Mutations in a minibinder against a DUF4087 domain-containing protein

The target, a DUF4087 domain-containing protein from Alphaproteobacteria: MRRIALAVLFAAQACAGAALAETRCGWVVNPTPGNWWLTDSKGEWIMMTQGVDRDPGMDRIPDTAGRNWVETNSGGHGYGCGCMGGAYDAKTKMVTKIASFAWKPLSACRKDKGLKAPE

The starting minibinder, 77 residues long: QKFNIQDFKDLLSRYKKGELTSEQMKAELVKFKELIKSLPEVERIKQYKEAAKAINKVLSDPKATPEQKAVASKFLQ

Structure prediction before any mutation:
Amino acid sequence: MRRIALAVLFAAQACAGAALAETRCGWVVNPTPGNWWLTDSKGEWIMMTQGVDRDPGMDRIPDTAGRNWVETNSGGHGYGCGCMGGAYDAKTKMVTKIASFAWKPLSACRKDKGLKAPE
Amino acid sequence: QKFNIQDFKDLLSRYKKGELTSEQMKAELVKFKELIKSLPEVERIKQYKEAAKAINKVLSDPKATPEQKAVASKFLQ
């Protein structure tokens, strides 16, 4: 007698948390202390500014882009090319949450004709 | 008086041209910082970004003196 064991796999519930994240790629700009934004083809998305006590999760951004950084100001301030997953509010042009971040080679943004390098 | 980004840019241009002393510029920067602080939070965030962009143009300008860069950066402190 062969017994057929029905193995019901209930292993599919772990992936729901990332469904709200939107990923944008472009110039990630930190020209002065406490001021950060991402510039993509749709405009500038504010991550942080001075004078306001908010943090969308800036600890998700690695401390250094290494050689893929253009220094425009003393203290290591400047810009790099990055892809950032998170919550983007189209009405305010603010980043309300950072879920993921990766620095990219500068060439990834320089090849994009829809992007102008930061000044 | 309300905060106006074009007035702020004009101030920076006048200072770079030598039309203000550093002490006069510091006083003007305090006035602009007070104006921006009076804005509602979302507008304040947007205006700080525009001000930071304007300051960065001074900081990255090879014609600006070290003193001009140091004084302009006080707005960001």

The site combines target strand residues, including W37, E44, I46 and M94, with loops that carry P31, T32, N35, T49 to V52, N73 and T92. The binder lays helix 3 across this surface, while helix 4 reaches target T32 and Q50. All structures and binding effects described here are computed, and none is measured. Each mutant is made from the best design so far, the incumbent, and compared with it.

1. Assuming the binder acquires K46H and L76W, the complex is predicted to be far more stable. On helix 3, K46 rests against target T92, whereas H46 hydrogen-bonds to that residue's backbone and lies against target I46. On helix 4, W76 keeps the leucine's contacts with target T32 and Q50 and adds N35, but loses a backbone hydrogen bond to Q50. This comparison alone cannot divide the credit, and both mutations enter the incumbent.

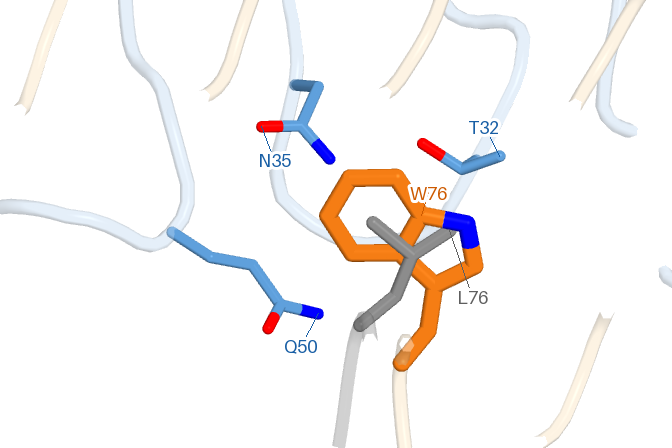
L76W beside target T32, N35 and Q50, with the old side chain gray, the new one orange and target residues blue. Dashes in these pictures mark polar contacts in a single prediction; only those that persist from model to model count as bonds in the text.

2. The computed outcome of A52Y is a loss of binding. The alanine, on helix 3, sits against target N35 and W37. Tyrosine exchanges W37 for target Q50, and binder W76 loses touch with target N35. The ring is probably too large for the space the methyl group fills, and A52 stays.

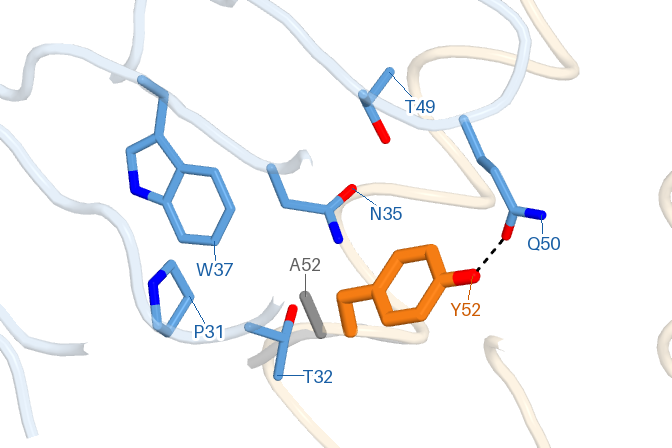
A52Y among target residues including N35, W37 and Q50.

3. As long as I45R and L59K are included, the binder is expected to underperform the incumbent by a wide margin. On helix 3, I45 nestles among target I46, T49, V52 and M94, and L59 meets target N73. The mutant cannot be placed reliably, so its contacts are unknown. A charge in the largely nonpolar surroundings of I45 is a plausible cause, though the mutations are not separated. Neither is kept.

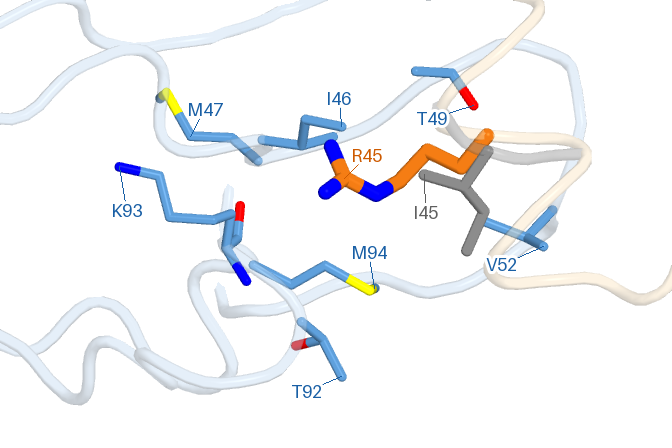
I45R, overlaid on the incumbent's pose, near target I46, T49, V52 and M94.

4. On a first reading of the prediction, N56Y seems to hurt binding. The asparagine, on helix 3, touches target P31. Tyrosine keeps that contact, reaches target E119 and T72, and hydrogen-bonds to the latter. These added contacts do not explain the loss, a reminder that a larger interface need not be a better one. N56 stays.

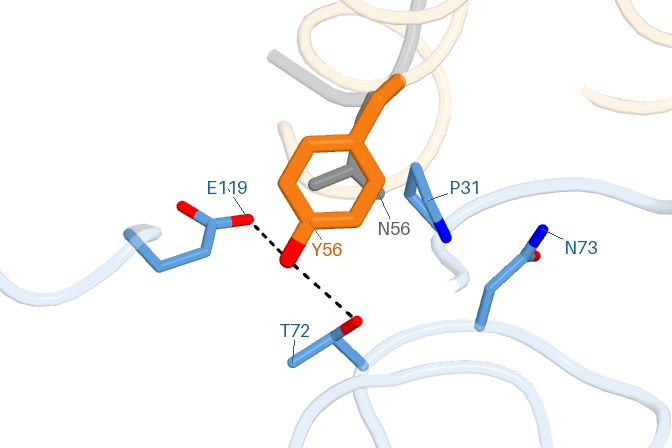
N56Y with target P31, T72, N73 and E119.

5. The mutant carrying K49A and N56D is modelled to bind far worse. K49, on helix 3, lies along target W37, E44 and I46 and forms a salt bridge with E44, while alanine reaches only W37. D56 still touches target P31 and adds hydrogen bonds to target T72 and N73. Losing the lysine's charge and reach may well be costly, but the aspartate could contribute too. Both are dropped.

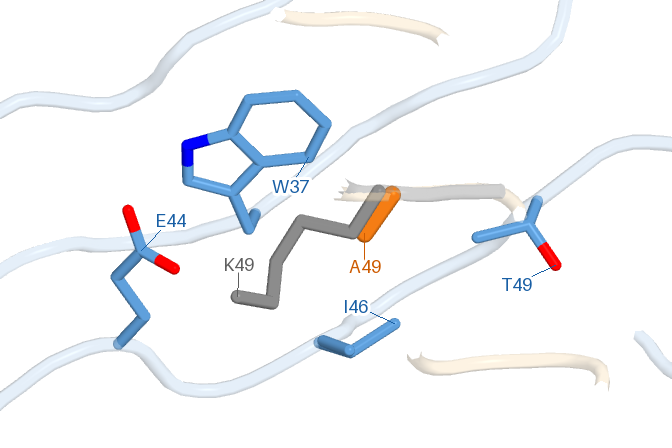
K49A facing target W37, E44, I46 and T49.

6. For W76L, the prediction points to little or no change in affinity. The restored leucine gives up target N35, keeps T32 and Q50, and regains the backbone hydrogen bond to Q50. Because this mutant differs from the start only by K46H, the histidine appears to account for most of the gain in mutant 1. The incumbent retains W76.

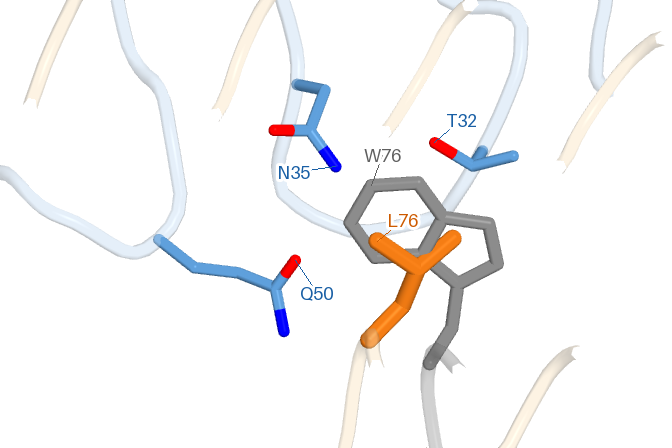
W76L next to target T32, N35 and Q50.

7. Assuming the binder takes on H46L and N56D, the complex is expected to be far less stable. Leucine still meets target I46, but its side chain cannot hydrogen-bond to the backbone of target T92. D56 touches target P31, this time without the hydrogen bonds seen in mutant 5. The missing histidine bond, the new negative charge or both may be responsible, and neither mutation is kept.

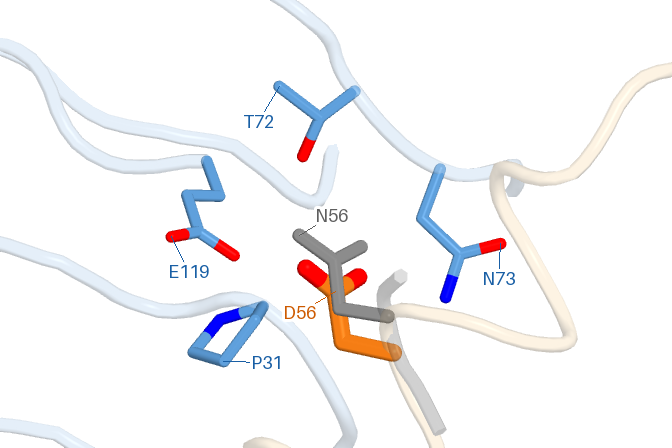
N56D with target P31, T72, N73 and E119.

8. The predicted outcome of Y48R is weaker binding. The tyrosine, on helix 3, covers the target loop at T49, Q50 and G51. Arginine keeps the first two and hydrogen-bonds to the Q50 backbone, but leaves G51, and binder R44 loses its hydrogen bond to that glycine. A flat ring probably fits this stretch of loop better than a flexible, charged chain. Y48 stays.

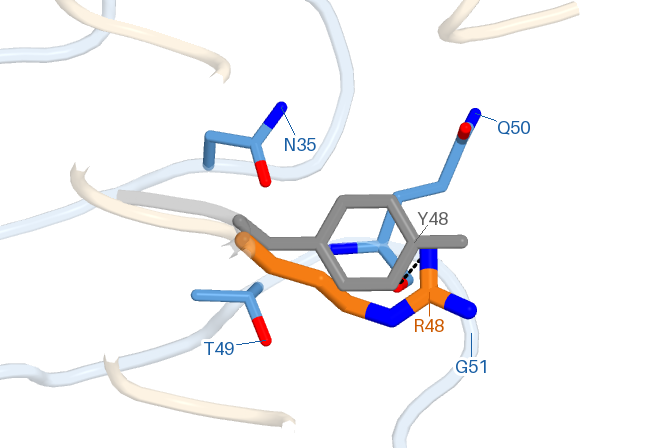
Y48R against target N35, T49, Q50 and G51.

9. With K57R included, the binder is predicted to track the incumbent closely. K57, on helix 3, only grazes target E119, whereas arginine forms a salt bridge with it. Meanwhile binder R44 again loses its hydrogen bond to target G51. The changes may cancel, or each may be worth little, as is common for polar contacts that compete with water. K57 stays.

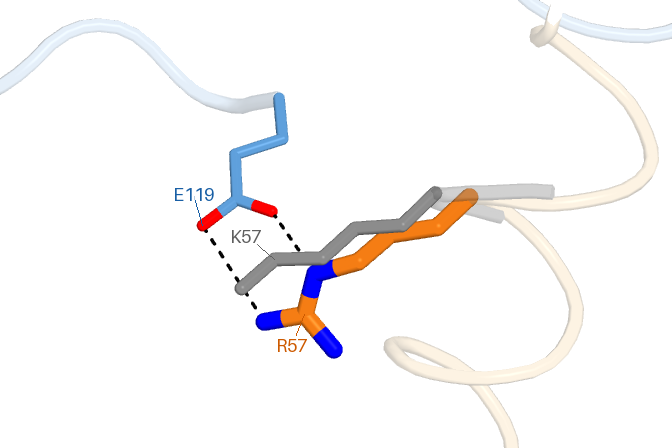
K57R opposite target E119.

10. In the prediction, V42Y seems to hurt binding. Valine and tyrosine both rest against target T92 from helix 3, so the contacts offer no explanation. The larger side chain may simply be harder to accommodate beside this loop. The incumbent keeps V42.

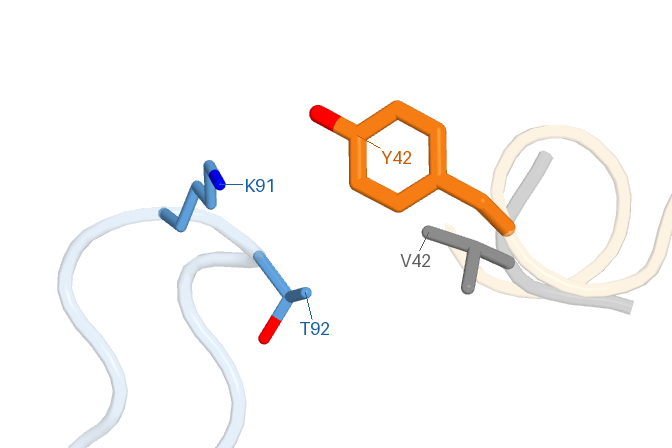
V42Y beside target K91 and T92.

11. The mutant with H46V and L59H is computed to bind far worse. Valine scarcely reaches target I46 and loses the hydrogen bond to target T92, from which binder V42 also parts. H59 preserves the leucine's contact with target N73 and adds a hydrogen bond to it. The lost contacts point toward position 46, in keeping with mutant 7, although neither mutant isolates it. Both mutations are discarded.

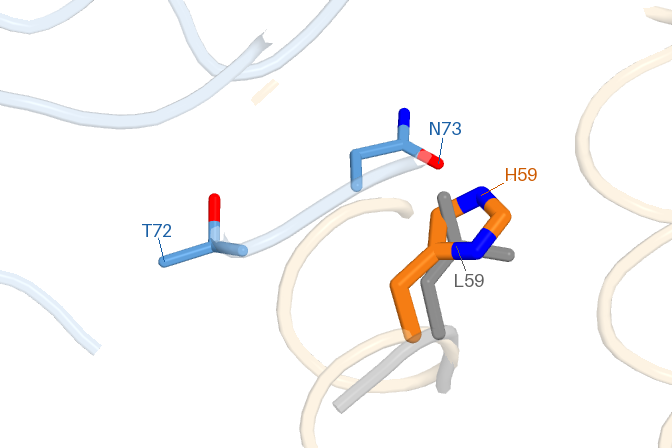
L59H near target T72 and N73.

12. For I45L with K49E, the prediction signals a large loss of affinity. No dependable arrangement of the complex emerges, so only the old contacts can guide interpretation. Glutamate would put a negative charge where K49 pairs with target E44, and leucine branches differently from the isoleucine that fits among target I46, V52 and M94. Either could disturb the interface, and neither is carried forward.

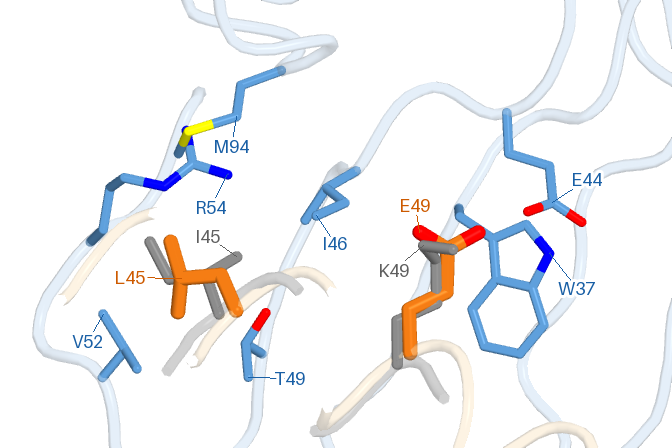
I45L and K49E with target residues including W37, E44, I46, V52 and M94.

13. Assuming the binder acquires R44H, the modelled complex is less stable. The arginine, on helix 3, hydrogen-bonds to the backbone of target G51, while histidine instead presses against G51 and V52. Binder Y48 also loses contact with G51, and binder K49 no longer lies closely against target E44. The rigid ring may be unsettling its neighbours, and the incumbent is unchanged.

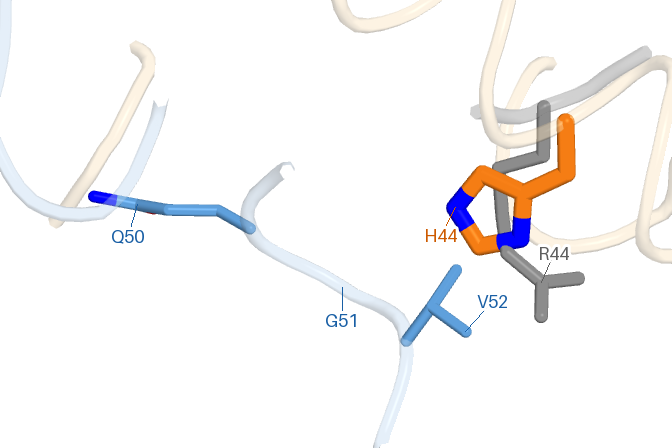
R44H alongside target Q50, G51 and V52.

14. The outcome of K37Q is a predicted gain in binding. K37, on helix 2, has no lasting contact with the target, but glutamine hydrogen-bonds to the backbone of target G51. On helix 4, F75 gains a backbone hydrogen bond to target Q50, while W76 lets go of target N35 and Q50. A neutral amide seems well suited to the backbone of this loop, and Q37 joins the incumbent.

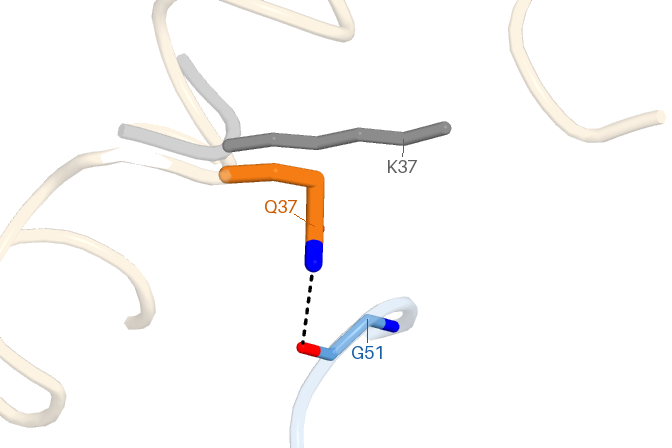
K37Q next to target G51.

15. As long as R44K is included, the binder is expected to outbind the incumbent. Arginine here touches target V52 and hydrogen-bonds to the backbone of target G51, and lysine keeps only the V52 contact. The contacts alone do not account for the gain. Perhaps, with binder Q37 now bonded to G51, a slimmer flexible chain fits more easily. K44 is carried forward.

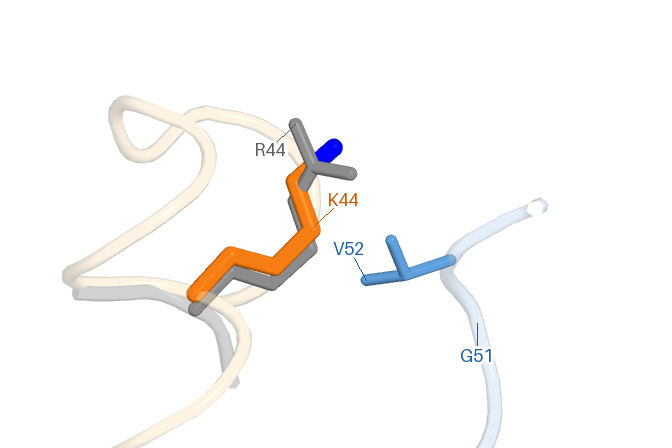
R44K beside target G51 and V52.

16. By computation, A52S seems neutral for binding. Serine keeps the alanine's contacts with target N35 and W37 and adds a hydrogen bond to target T32, which may only repay the cost of stripping water from the hydroxyl. Together with mutant 2, this suggests that small size matters most here. A52 stays.

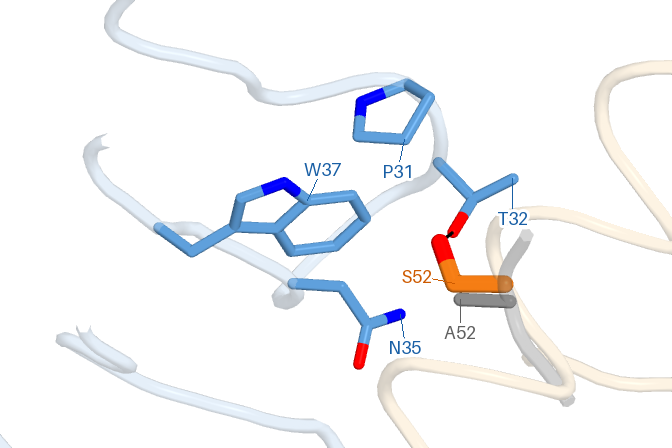
A52S among target P31, T32, N35 and W37.

17. The K49F mutant is predicted to bind worse. Phenylalanine touches target W37, E44 and I46, as lysine does, but cannot form the salt bridge with E44. Other contacts shift too: binder N56 and S60 reach target P118 and E119, while binder Q37 loses its bond to target G51 and binder H46 leaves target I46. Nonpolar bulk apparently cannot replace the positive charge, and K49 stays.

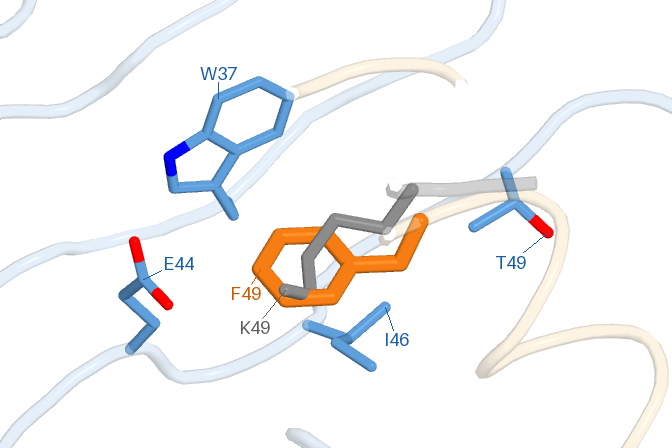
K49F facing target W37, E44, I46 and T49.

The best design overall is mutant 15, which carries K37Q, R44K, K46H and L76W and is predicted to bind far better than the start, with a confidently modelled interface.

Its sequence: QKFNIQDFKDLLSRYKKGELTSEQMKAELVKFKELIQSLPEVEKIHQYKEAAKAINKVLSDPKATPEQKAVASKFWQ

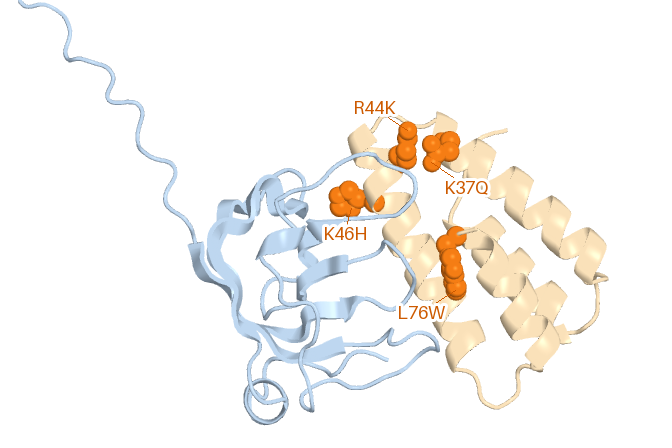
The final complex, with the target pale blue, the binder pale orange and the side chains that differ from the start shown as orange spheres.

The predictions favor an interface carried by binder helix 3. The clearest preferences are for histidine at 46, which both touches target I46 and hydrogen-bonds to the backbone of target T92, and lysine at 49, which lies across target W37 and I46 and pairs with E44. Along the target loop from T49 to V52, they favor a binder with tyrosine at 48, glutamine at 37 and, alongside that glutamine, lysine at 44. Isoleucine at 45 appears to suit the target's nonpolar patch of I46, V52 and M94, although it is changed only in double mutants. Binder position 52 accepts a small alanine or serine, 57 takes lysine or arginine, and 76 takes leucine or tryptophan.

In the binder, the predictions disfavor bulky tyrosines at 42, 52 and 56, histidine at 44, arginine at 48 and removal of the positive charge at 49. With less certainty, since the evidence comes from paired mutations, they also argue against a charge at 45, aspartate at 56 and aliphatic replacements for H46.